# Stepwise editing of a nanobody against YcfA

The target is the predicted RNA binding protein YcfA (dsRBD-like fold, HicA-like mRNA interferase family) from Bacillota.

Target sequence: MAGVDKIVDKMKRQPNNISFPEAKKVLEKYGYEEKRSKGSHHIFKNPDTKDRMPLPRQSPLKPYLVRDVLKRIGEE

Starting nanobody (VHH), numbered sequentially along the chain: EVQLLESGGGEVQPGGSLRLSCAASGFISSHDIMSWYRQAPGKQREWVSTIAGRNRTLYAESVKGRFTISRDNAKNTLYLQMSSLRAEDTAVYYCAKSSRLSLRNLDNVDSWGQGTLVTVKP

Here is the predicted structure of the unmutated complex.
Amino acid sequence: MAGVDKIVDKMKRQPNNISFPEAKKVLEKYGYEEKRSKGSHHIFKNPDTKDRMPLPRQSPLKPYLVRDVLKRIGEE
Amino acid sequence: EVQLLESGGGEVQPGGSLRLSCAASGFISSHDIMSWYRQAPGKQREWVSTIAGRNRTLYAESVKGRFTISRDNAKNTLYLQMSSLRAEDTAVYYCAKSSRLSLRNLDNVDSWGQGTLVTVKP
Repeated sequence: MAGVDKIVDKMKRQPNNISFPEAKKVLEKYGYEEKRSKGSHHIFKNPDTKDRMPLPRQSPLKPYLVRDVLKRIGEE
Repeated sequence: EVQLLESGGGEVQPGGSLRLSCAASGFISSHDIMSWYRQAPGKQREWVSTIAGRNRTLYAESVKGRFTISRDNAKNTLYLQMSSLRAEDTAVYYCAKSSRLSLRNLDNVDSWGQGTLVTVKP
């Protein structure tokens, strides 16, 4: 499906217009699992690489977080 | 629906090199997750290497520093450059396309190639 691929393209075009559910879908395609909340942040962990990304449940996400997602999935 | 065909396997002496190729019959985008797996006789299929996105490569610890995964977008082809080969690298090597990055969960593999045999002789 073009859903996640379209979200990645949107992250590049409109980093100020990305929701938490959109970023979650992208992280999940790239092997991250939402493991727990810690305060206002949801922790996404990749069990294969051991990488972790805290992501606040906010919509829209701040652009620096969107760019961080892109870096972690190899798109920046 | 994408068909994958591996080539480049063969016999090689320890310390030798081979380059495996995986030709895809359908479109493979830069967003597709492409991997190599291998299966030695009597063993389970194990992950070797993955390329995801434009510049993210991952390697199993046993092959780090010896194997290099790459792709050629113009040729729609995935490669595995193998060097410093050892007897334990003997296996059938499989190309795989995946819907998500999960190195240990083979159920996420959408397409498998038929395999190419690499034999490292004593």

All structures and binding effects described here are computed predictions; none has been measured.

## Edits across the three CDR loops

Step 1 combines I33L in CDR1, R56G in CDR2 and R104K in CDR3, and computed binding goes down relative to the parent, meaning the best design so far. Neither this variant nor the starting nanobody can be placed reliably on the target, so contacts cannot explain the loss. The starting design remains the parent.

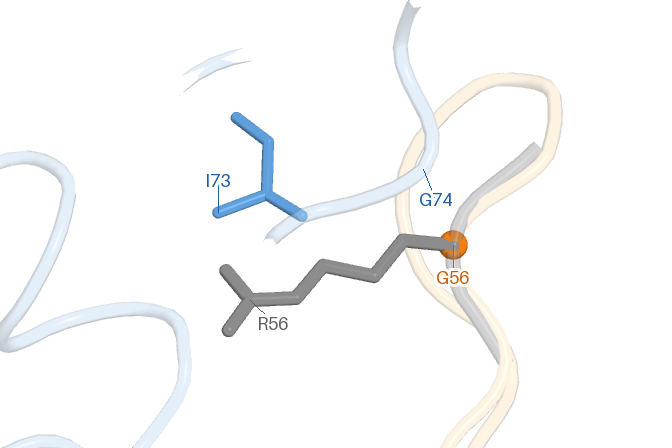
R56G near target Ile73 and Gly74, with the old binder overlaid on the new pose (old side chain gray, new side chain orange, target residues blue). These views use one predicted model apiece and draw its polar contacts as dashes; only those that persist from model to model count as bonds in the text.

In step 2, the CDR3 edit L103F is computed to be unfavorable. An aromatic ring replaces a smaller aliphatic side chain, but the binding mode remains uncertain and offers no structural reason for the result. The edit is dropped.

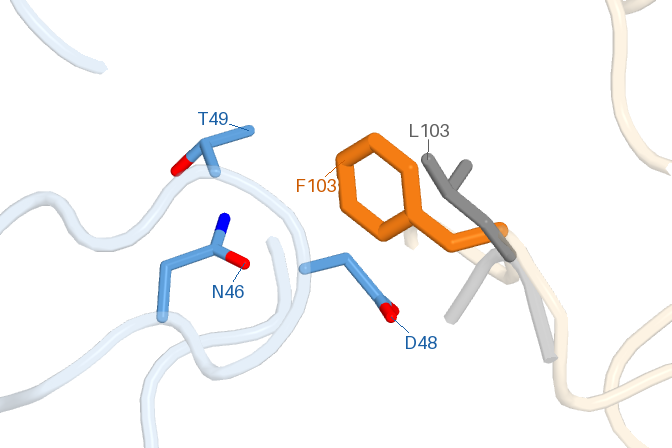
L103F with target Asn46, Asp48 and Thr49.

Step 3 makes S30T in CDR1, and computed binding is essentially unchanged. Threonine keeps the hydroxyl and adds a methyl group, and the nanobody still lacks a well-defined position. The parent keeps Ser30.

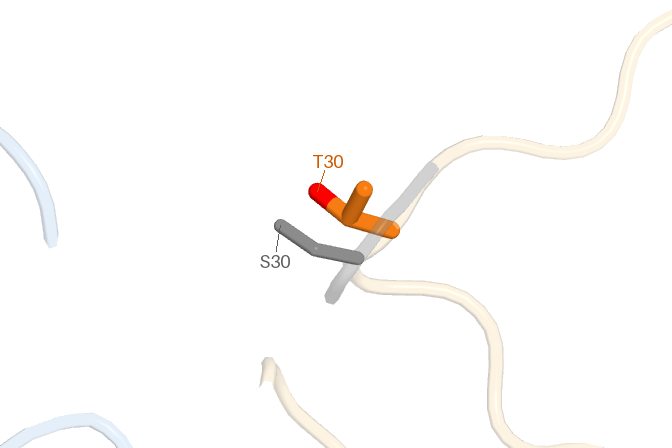
S30T, with no target residue close enough to be drawn.

Step 4, H31L in CDR1, is about level with the parent by the score. A definite pose does emerge: binder Leu31 rests against target Asp5, Val8 and Glu75 and has a backbone hydrogen bond with target Tyr30. These contacts bring no clear predicted gain, and the edit is not kept.

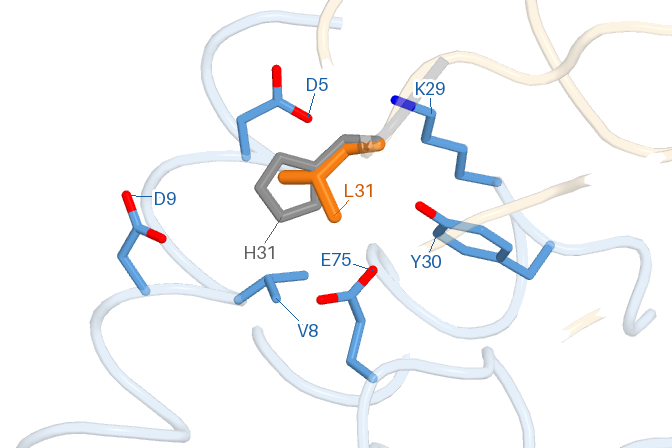
H31L with target Asp5, Val8, Asp9, Lys29, Tyr30 and Glu75.

In step 5, R56I in CDR2 is computed to be roughly neutral. Where the parent's Arg56 has no dependable placement, Ile56 lies against target Ile73 and Gly74. Again, a defined pose alone does not amount to an advantage, and the parent stands.

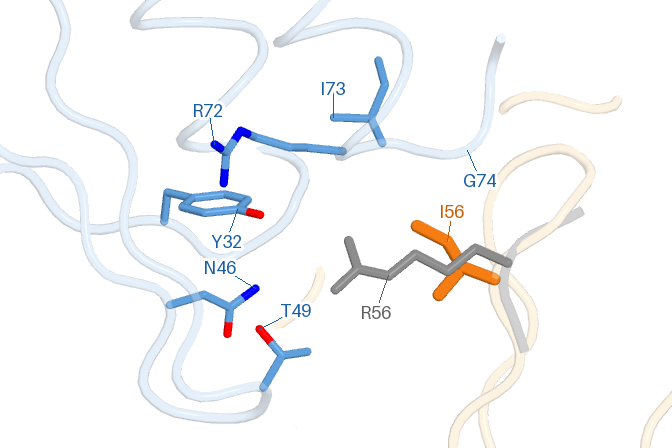
R56I with nearby target residues, including Arg72, Ile73 and Gly74.

Step 6 introduces I33W in CDR1, which is inferior by the score. The indole is much larger than isoleucine, but with no trustworthy pose for either design, the loss cannot be traced to a contact. The parent retains Ile33.

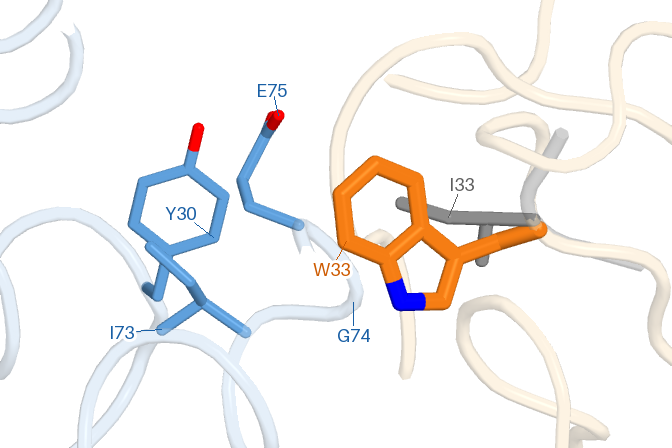
I33W near target Tyr30, Ile73, Gly74 and Glu75, with the old binder overlaid on the new pose.

## CDR1 and the target's N-terminal helix

Step 7 makes H31Y, and computed binding goes up. The parent's uncertain placement gives way to a defined pose in which binder Tyr31 lies against target Asp5, Val8, Asp9 and Glu75. It hydrogen-bonds to target Asp9 and Lys12, and has a backbone hydrogen bond with target Lys29.

Leucine reaches much of the same surface in step 4 without a gain. The likely difference is that tyrosine adds a hydroxyl at the far end of a packing ring, where it can both donate and accept hydrogen bonds on this charged helix. Histidine is polar too, but shorter. H31Y is carried forward.

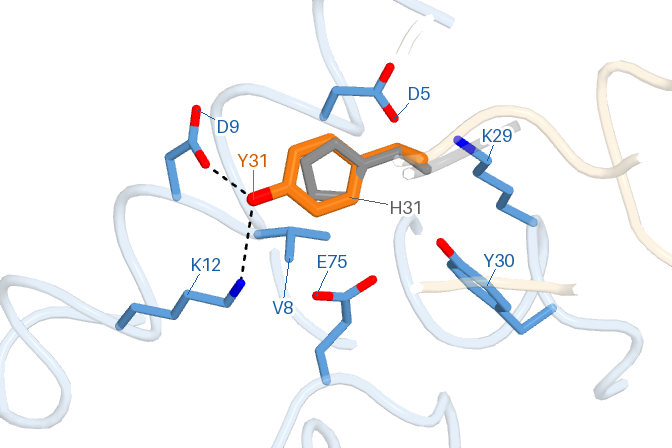
H31Y with target Asp5, Val8, Asp9, Lys12, Lys29, Tyr30 and Glu75.

## CDR2 and CDR3 near the target's charged residues

In step 8, the CDR3 edit S99V leaves computed binding about where it was. Serine and valine each only graze target Lys29, which suggests that this side chain contributes little to the interface. Binder Tyr31 gains a backbone hydrogen bond with target Tyr30 to no evident benefit, and the edit is set aside.

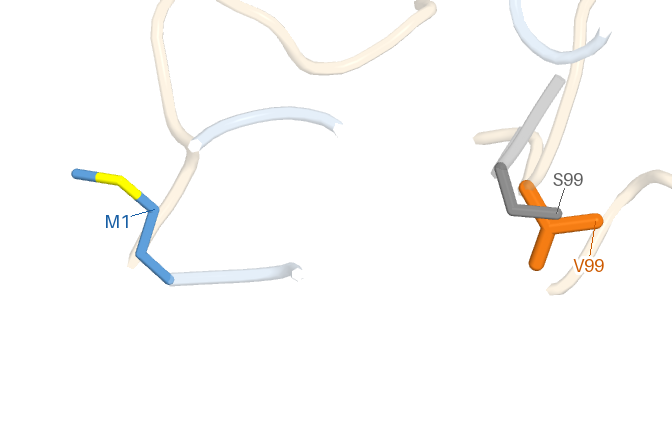
S99V with target Met1.

Step 9 combines R54W, R56Y and R100Y and is computed to be strongly unfavorable. In the parent, Arg54 has backbone hydrogen bonds with target Gly74 and Glu75, although it sits near the like charge of target Lys12. Binder Arg56 brushes target Thr49 and Arg72 through Gly74, while binder Arg100 contacts target Lys29 and hydrogen-bonds to the backbone of target Glu28.

With the three aromatic residues, the defined pose is lost. Rigid rings may fit poorly where flexible arginines do, but no single edit can be blamed. None is kept.

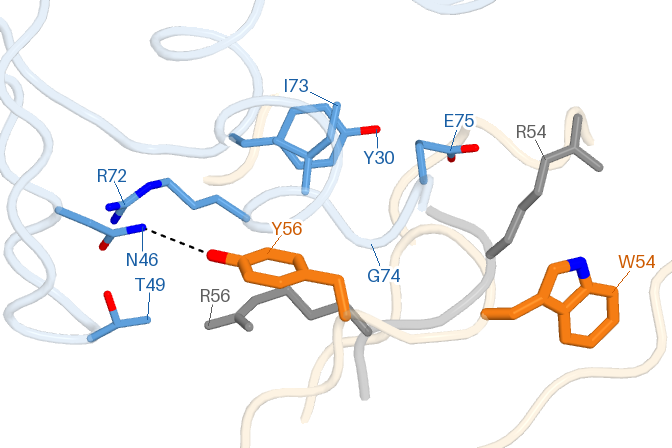
R56Y and R54W with nearby target residues, including Thr49, Arg72, Ile73, Gly74 and Glu75.

Step 10 combines R54K, R100K and R104F and is superior by the score. Binder Lys54 preserves the main-chain hydrogen bond with target Gly74, loses the bond with target Glu75 and, in this model, is no longer close to target Lys12. Binder Lys100 stays against target Lys29 but gives up the bond to target Glu28. Binder Phe104 packs against target Asp48, with which Arg104 had formed a salt bridge.

Reduced repulsion or new packing could contribute, but polar contacts are also lost, so the contacts explain the gain only in part and no edit is isolated. All three enter the parent.

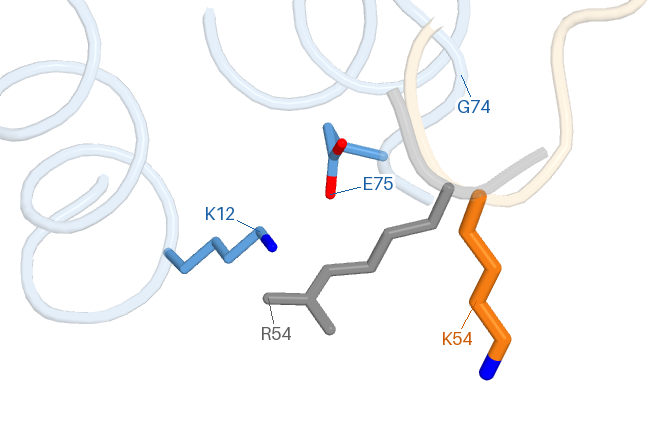
R54K with target Lys12, Gly74 and Glu75.

## The surfaces around target Tyr30 and Asp48

With L101I, L103G and F104T in step 11, computed binding goes down sharply. The parent's Leu101 pairs its backbone with that of target Lys29 and leans on target Tyr30. Binder Leu103 and Phe104 both cover the target loop residue Asp48, and Leu103 also has a backbone hydrogen bond with it. The variant has no reliable pose, plausibly because it reshapes or removes much of the CDR3 packing surface at once. The edits are discarded.

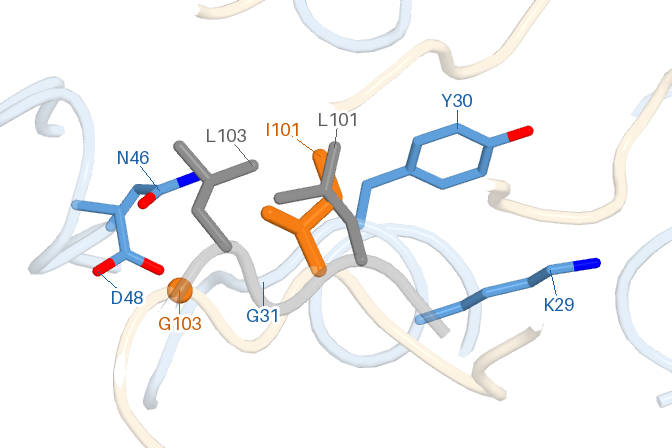
L101I and L103G with target Lys29, Tyr30, Gly31, Asn46 and Asp48.

Step 12 makes L103Y alone, and the variant is far inferior by the score. Binder Leu103 supplies packing and a backbone hydrogen bond at target Asp48, whereas the Tyr103 variant cannot be placed with confidence. Together with L103F in step 2, this suggests that an aromatic ring fits poorly here. The parent keeps leucine.

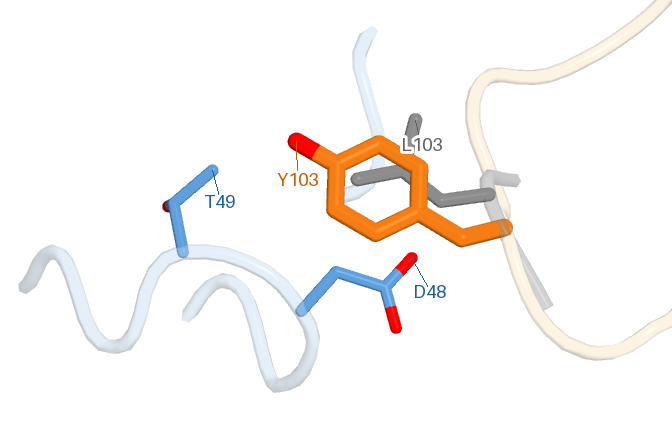
L103Y with target Asp48 and Thr49.

Step 13 makes A52L in CDR2, which is computed to be strongly favorable. Both alanine and leucine contact target Tyr30, but leucine offers the ring more nonpolar surface. Elsewhere, binder Ser30 gains a hydrogen bond to target Glu75, and binder Gly53 gains a main-chain hydrogen bond with target Ile73. The larger side chain may fill space beside the ring and help seat CDR1 and CDR2 against the target's C-terminal segment. A52L joins the parent.

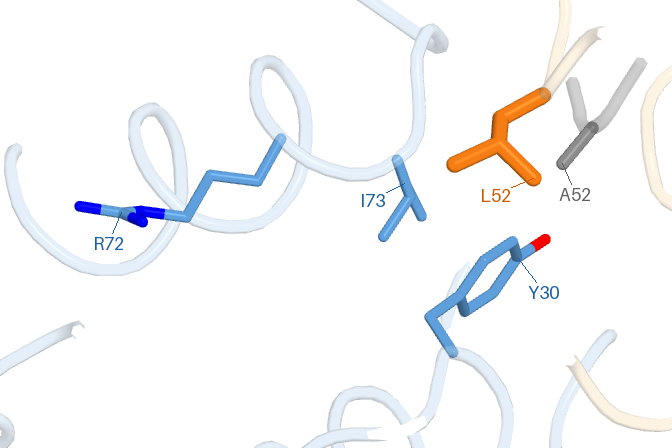
A52L with target Tyr30, Arg72 and Ile73.

In step 14, I33E, S102R and L103Y are made together, and computed binding goes down steeply. The parent's Ile33 lies against target Tyr30, its Ser102 only skims target Asp48, and its Leu103 packs and hydrogen-bonds at that same aspartate. No dependable pose survives the edits. L103Y, unfavorable alone in step 12, may suffice to explain this, so the effects of the two new charges remain unknown. The parent is unchanged.

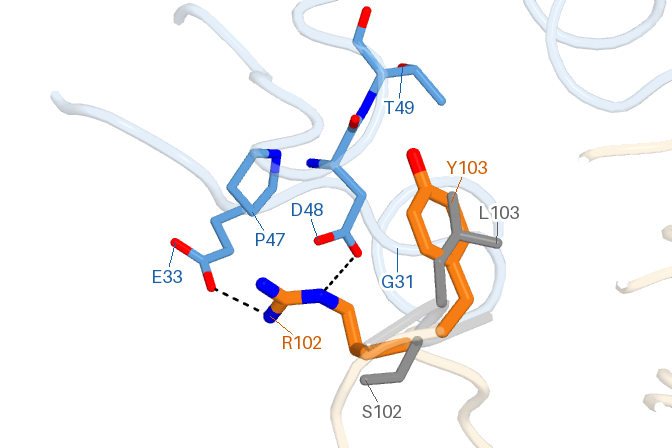
S102R and L103Y with target Gly31, Glu33, Pro47, Asp48 and Thr49.

## The CDR loops and the target's C-terminal segment

Step 15, with Y31F, R56F and L103P, is markedly inferior by the score. Lacking the hydroxyl, binder Phe31 still contacts target Asp5, Val8 and Glu75 but loses the hydrogen bonds to target Asp9 and Lys12. Binder Phe56 trades arginine's hydrogen bond to the backbone of target Arg72 for packing against target Tyr30 and Ile73. Binder Pro103, which has no amide hydrogen, touches target Asp48 without the backbone bond.

The pose also shifts. Binder Ile33 leaves target Tyr30 and, along with binder Leu52, meets target Lys29. Binder Lys54 gains a backbone hydrogen bond with target Glu75, but the bonds from binder Ser30 and Gly53 disappear. Lost hydrogen bonding is a plausible cause, though it cannot be apportioned among the edits. None is retained.

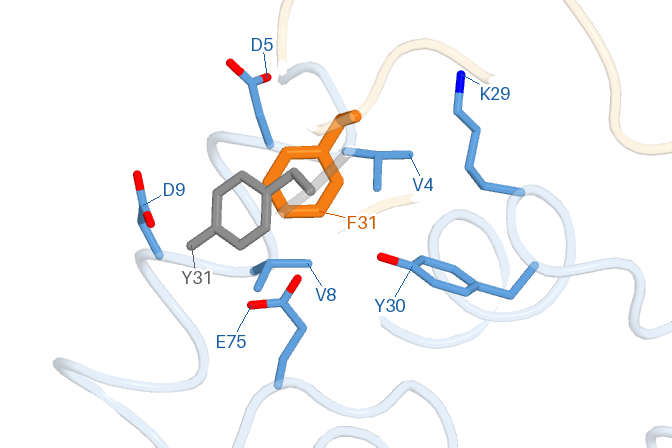
Y31F with target Val4, Asp5, Val8, Asp9, Lys29, Tyr30 and Glu75.

The step 16 edits, G53K, S99E and L103H, are together computed to be highly unfavorable. In the parent, Gly53 pairs with the backbone of target Ile73, Ser99 scarcely reaches target Lys29, and Leu103 engages target Asp48. The variant's placement is uncertain. Crowding at the former glycine or loss of the leucine's packing could each be responsible, and the parent stands.

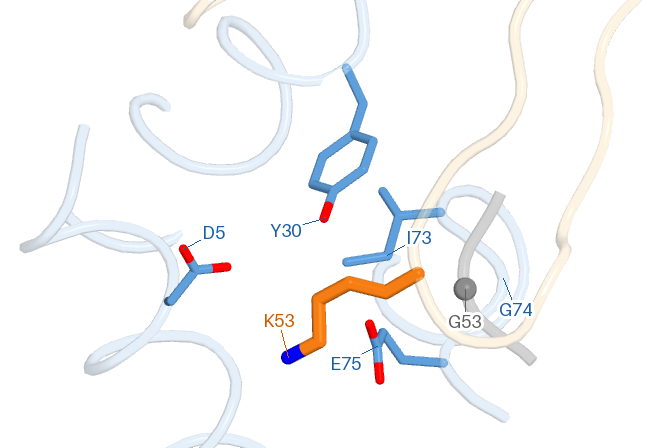
G53K with target Asp5, Tyr30, Ile73, Gly74 and Glu75.

Step 17 combines N55S, R56F and L101V, and computed binding goes down substantially. Binder Asn55 has a main-chain hydrogen bond with target Gly74, whereas Ser55 holds no stable contact. Binder Phe56 rests on target Gly74 in place of arginine's bond to target Arg72. Binder Val101 keeps leucine's contacts with target Lys29 and Tyr30.

The hydrogen bonds from binder Ser30 and Gly53 are also lost, as is the packing of binder Ile33. This points to a general loosening of the interface, with no single edit identified as its source. The set is dropped.

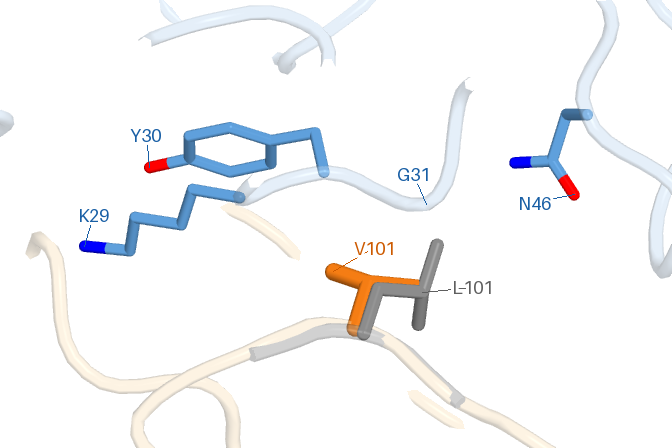
L101V with target Lys29, Tyr30, Gly31 and Asn46.

In step 18, L101I alone is far inferior by the score. Like leucine, binder Ile101 pairs with the backbone of target Lys29 and contacts target Tyr30, so its own contacts do not explain the drop. Farther away, however, binder Ser30 loses its bond to target Glu75, and binder Gly53 its bond to target Ile73. Branching at the β-carbon, shared with valine in step 17, may subtly alter how the nanobody sits. The parent keeps Leu101.

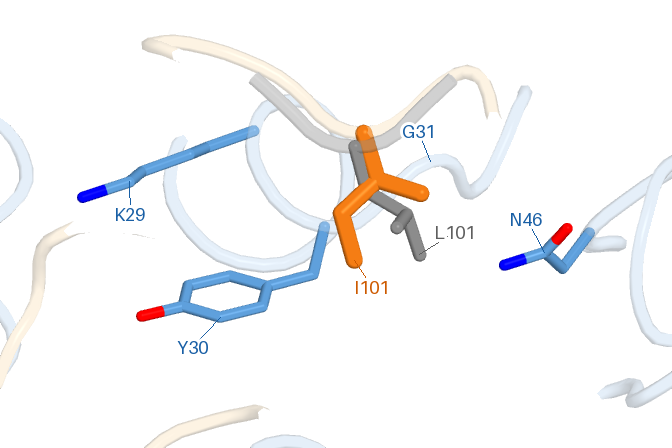
L101I with target Lys29, Tyr30, Gly31 and Asn46.

## The whole interface

The best design overall is that of step 13, carrying H31Y, A52L, R54K, R100K and R104F. It is far superior to the starting nanobody by the score, and its interface is predicted with confidence.

Final sequence: EVQLLESGGGEVQPGGSLRLSCAASGFISSYDIMSWYRQAPGKQREWVSTILGKNRTLYAESVKGRFTISRDNAKNTLYLQMSSLRAEDTAVYYCAKSSKLSLFNLDNVDSWGQGTLVTVKP

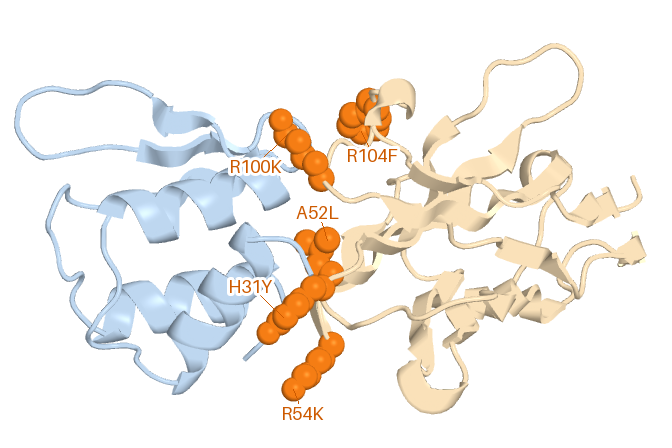
The whole final complex, with the target in pale blue, the binder in pale orange and the side chains that differ from the start as orange spheres.

The predictions favor tyrosine at binder position 31, where it packs against the target's N-terminal helix and hydrogen-bonds to target Asp9 and Lys12. They also favor aliphatic side chains around target Tyr30, supplied by binder Ile33, Leu52 and Leu101. Size and shape both appear to matter, since leucine is strongly preferred over alanine at 52 and over isoleucine at 101.

At target Asp48, the favored arrangement is binder Leu103, with its backbone hydrogen bond, beside Phe104. Binder Phe104, Lys54 and Lys100 are supported only as a group, and Lys54 lies near the like charge of target Lys12 in the final model. The target's C-terminal segment is held largely by hydrogen bonds: binder Gly53, Lys54, Asn55 and Arg56 engage its backbone, and binder Ser30 reaches target Glu75.

The predictions argue against aromatic residues at binder position 103, tryptophan at 33, β-branching at 101, and simultaneous aromatic replacement of 54, 56 and 100. They favor designs that add packing while preserving the hydrogen bonds of CDR1 and CDR2, which even a conservative edit in CDR3 can disturb.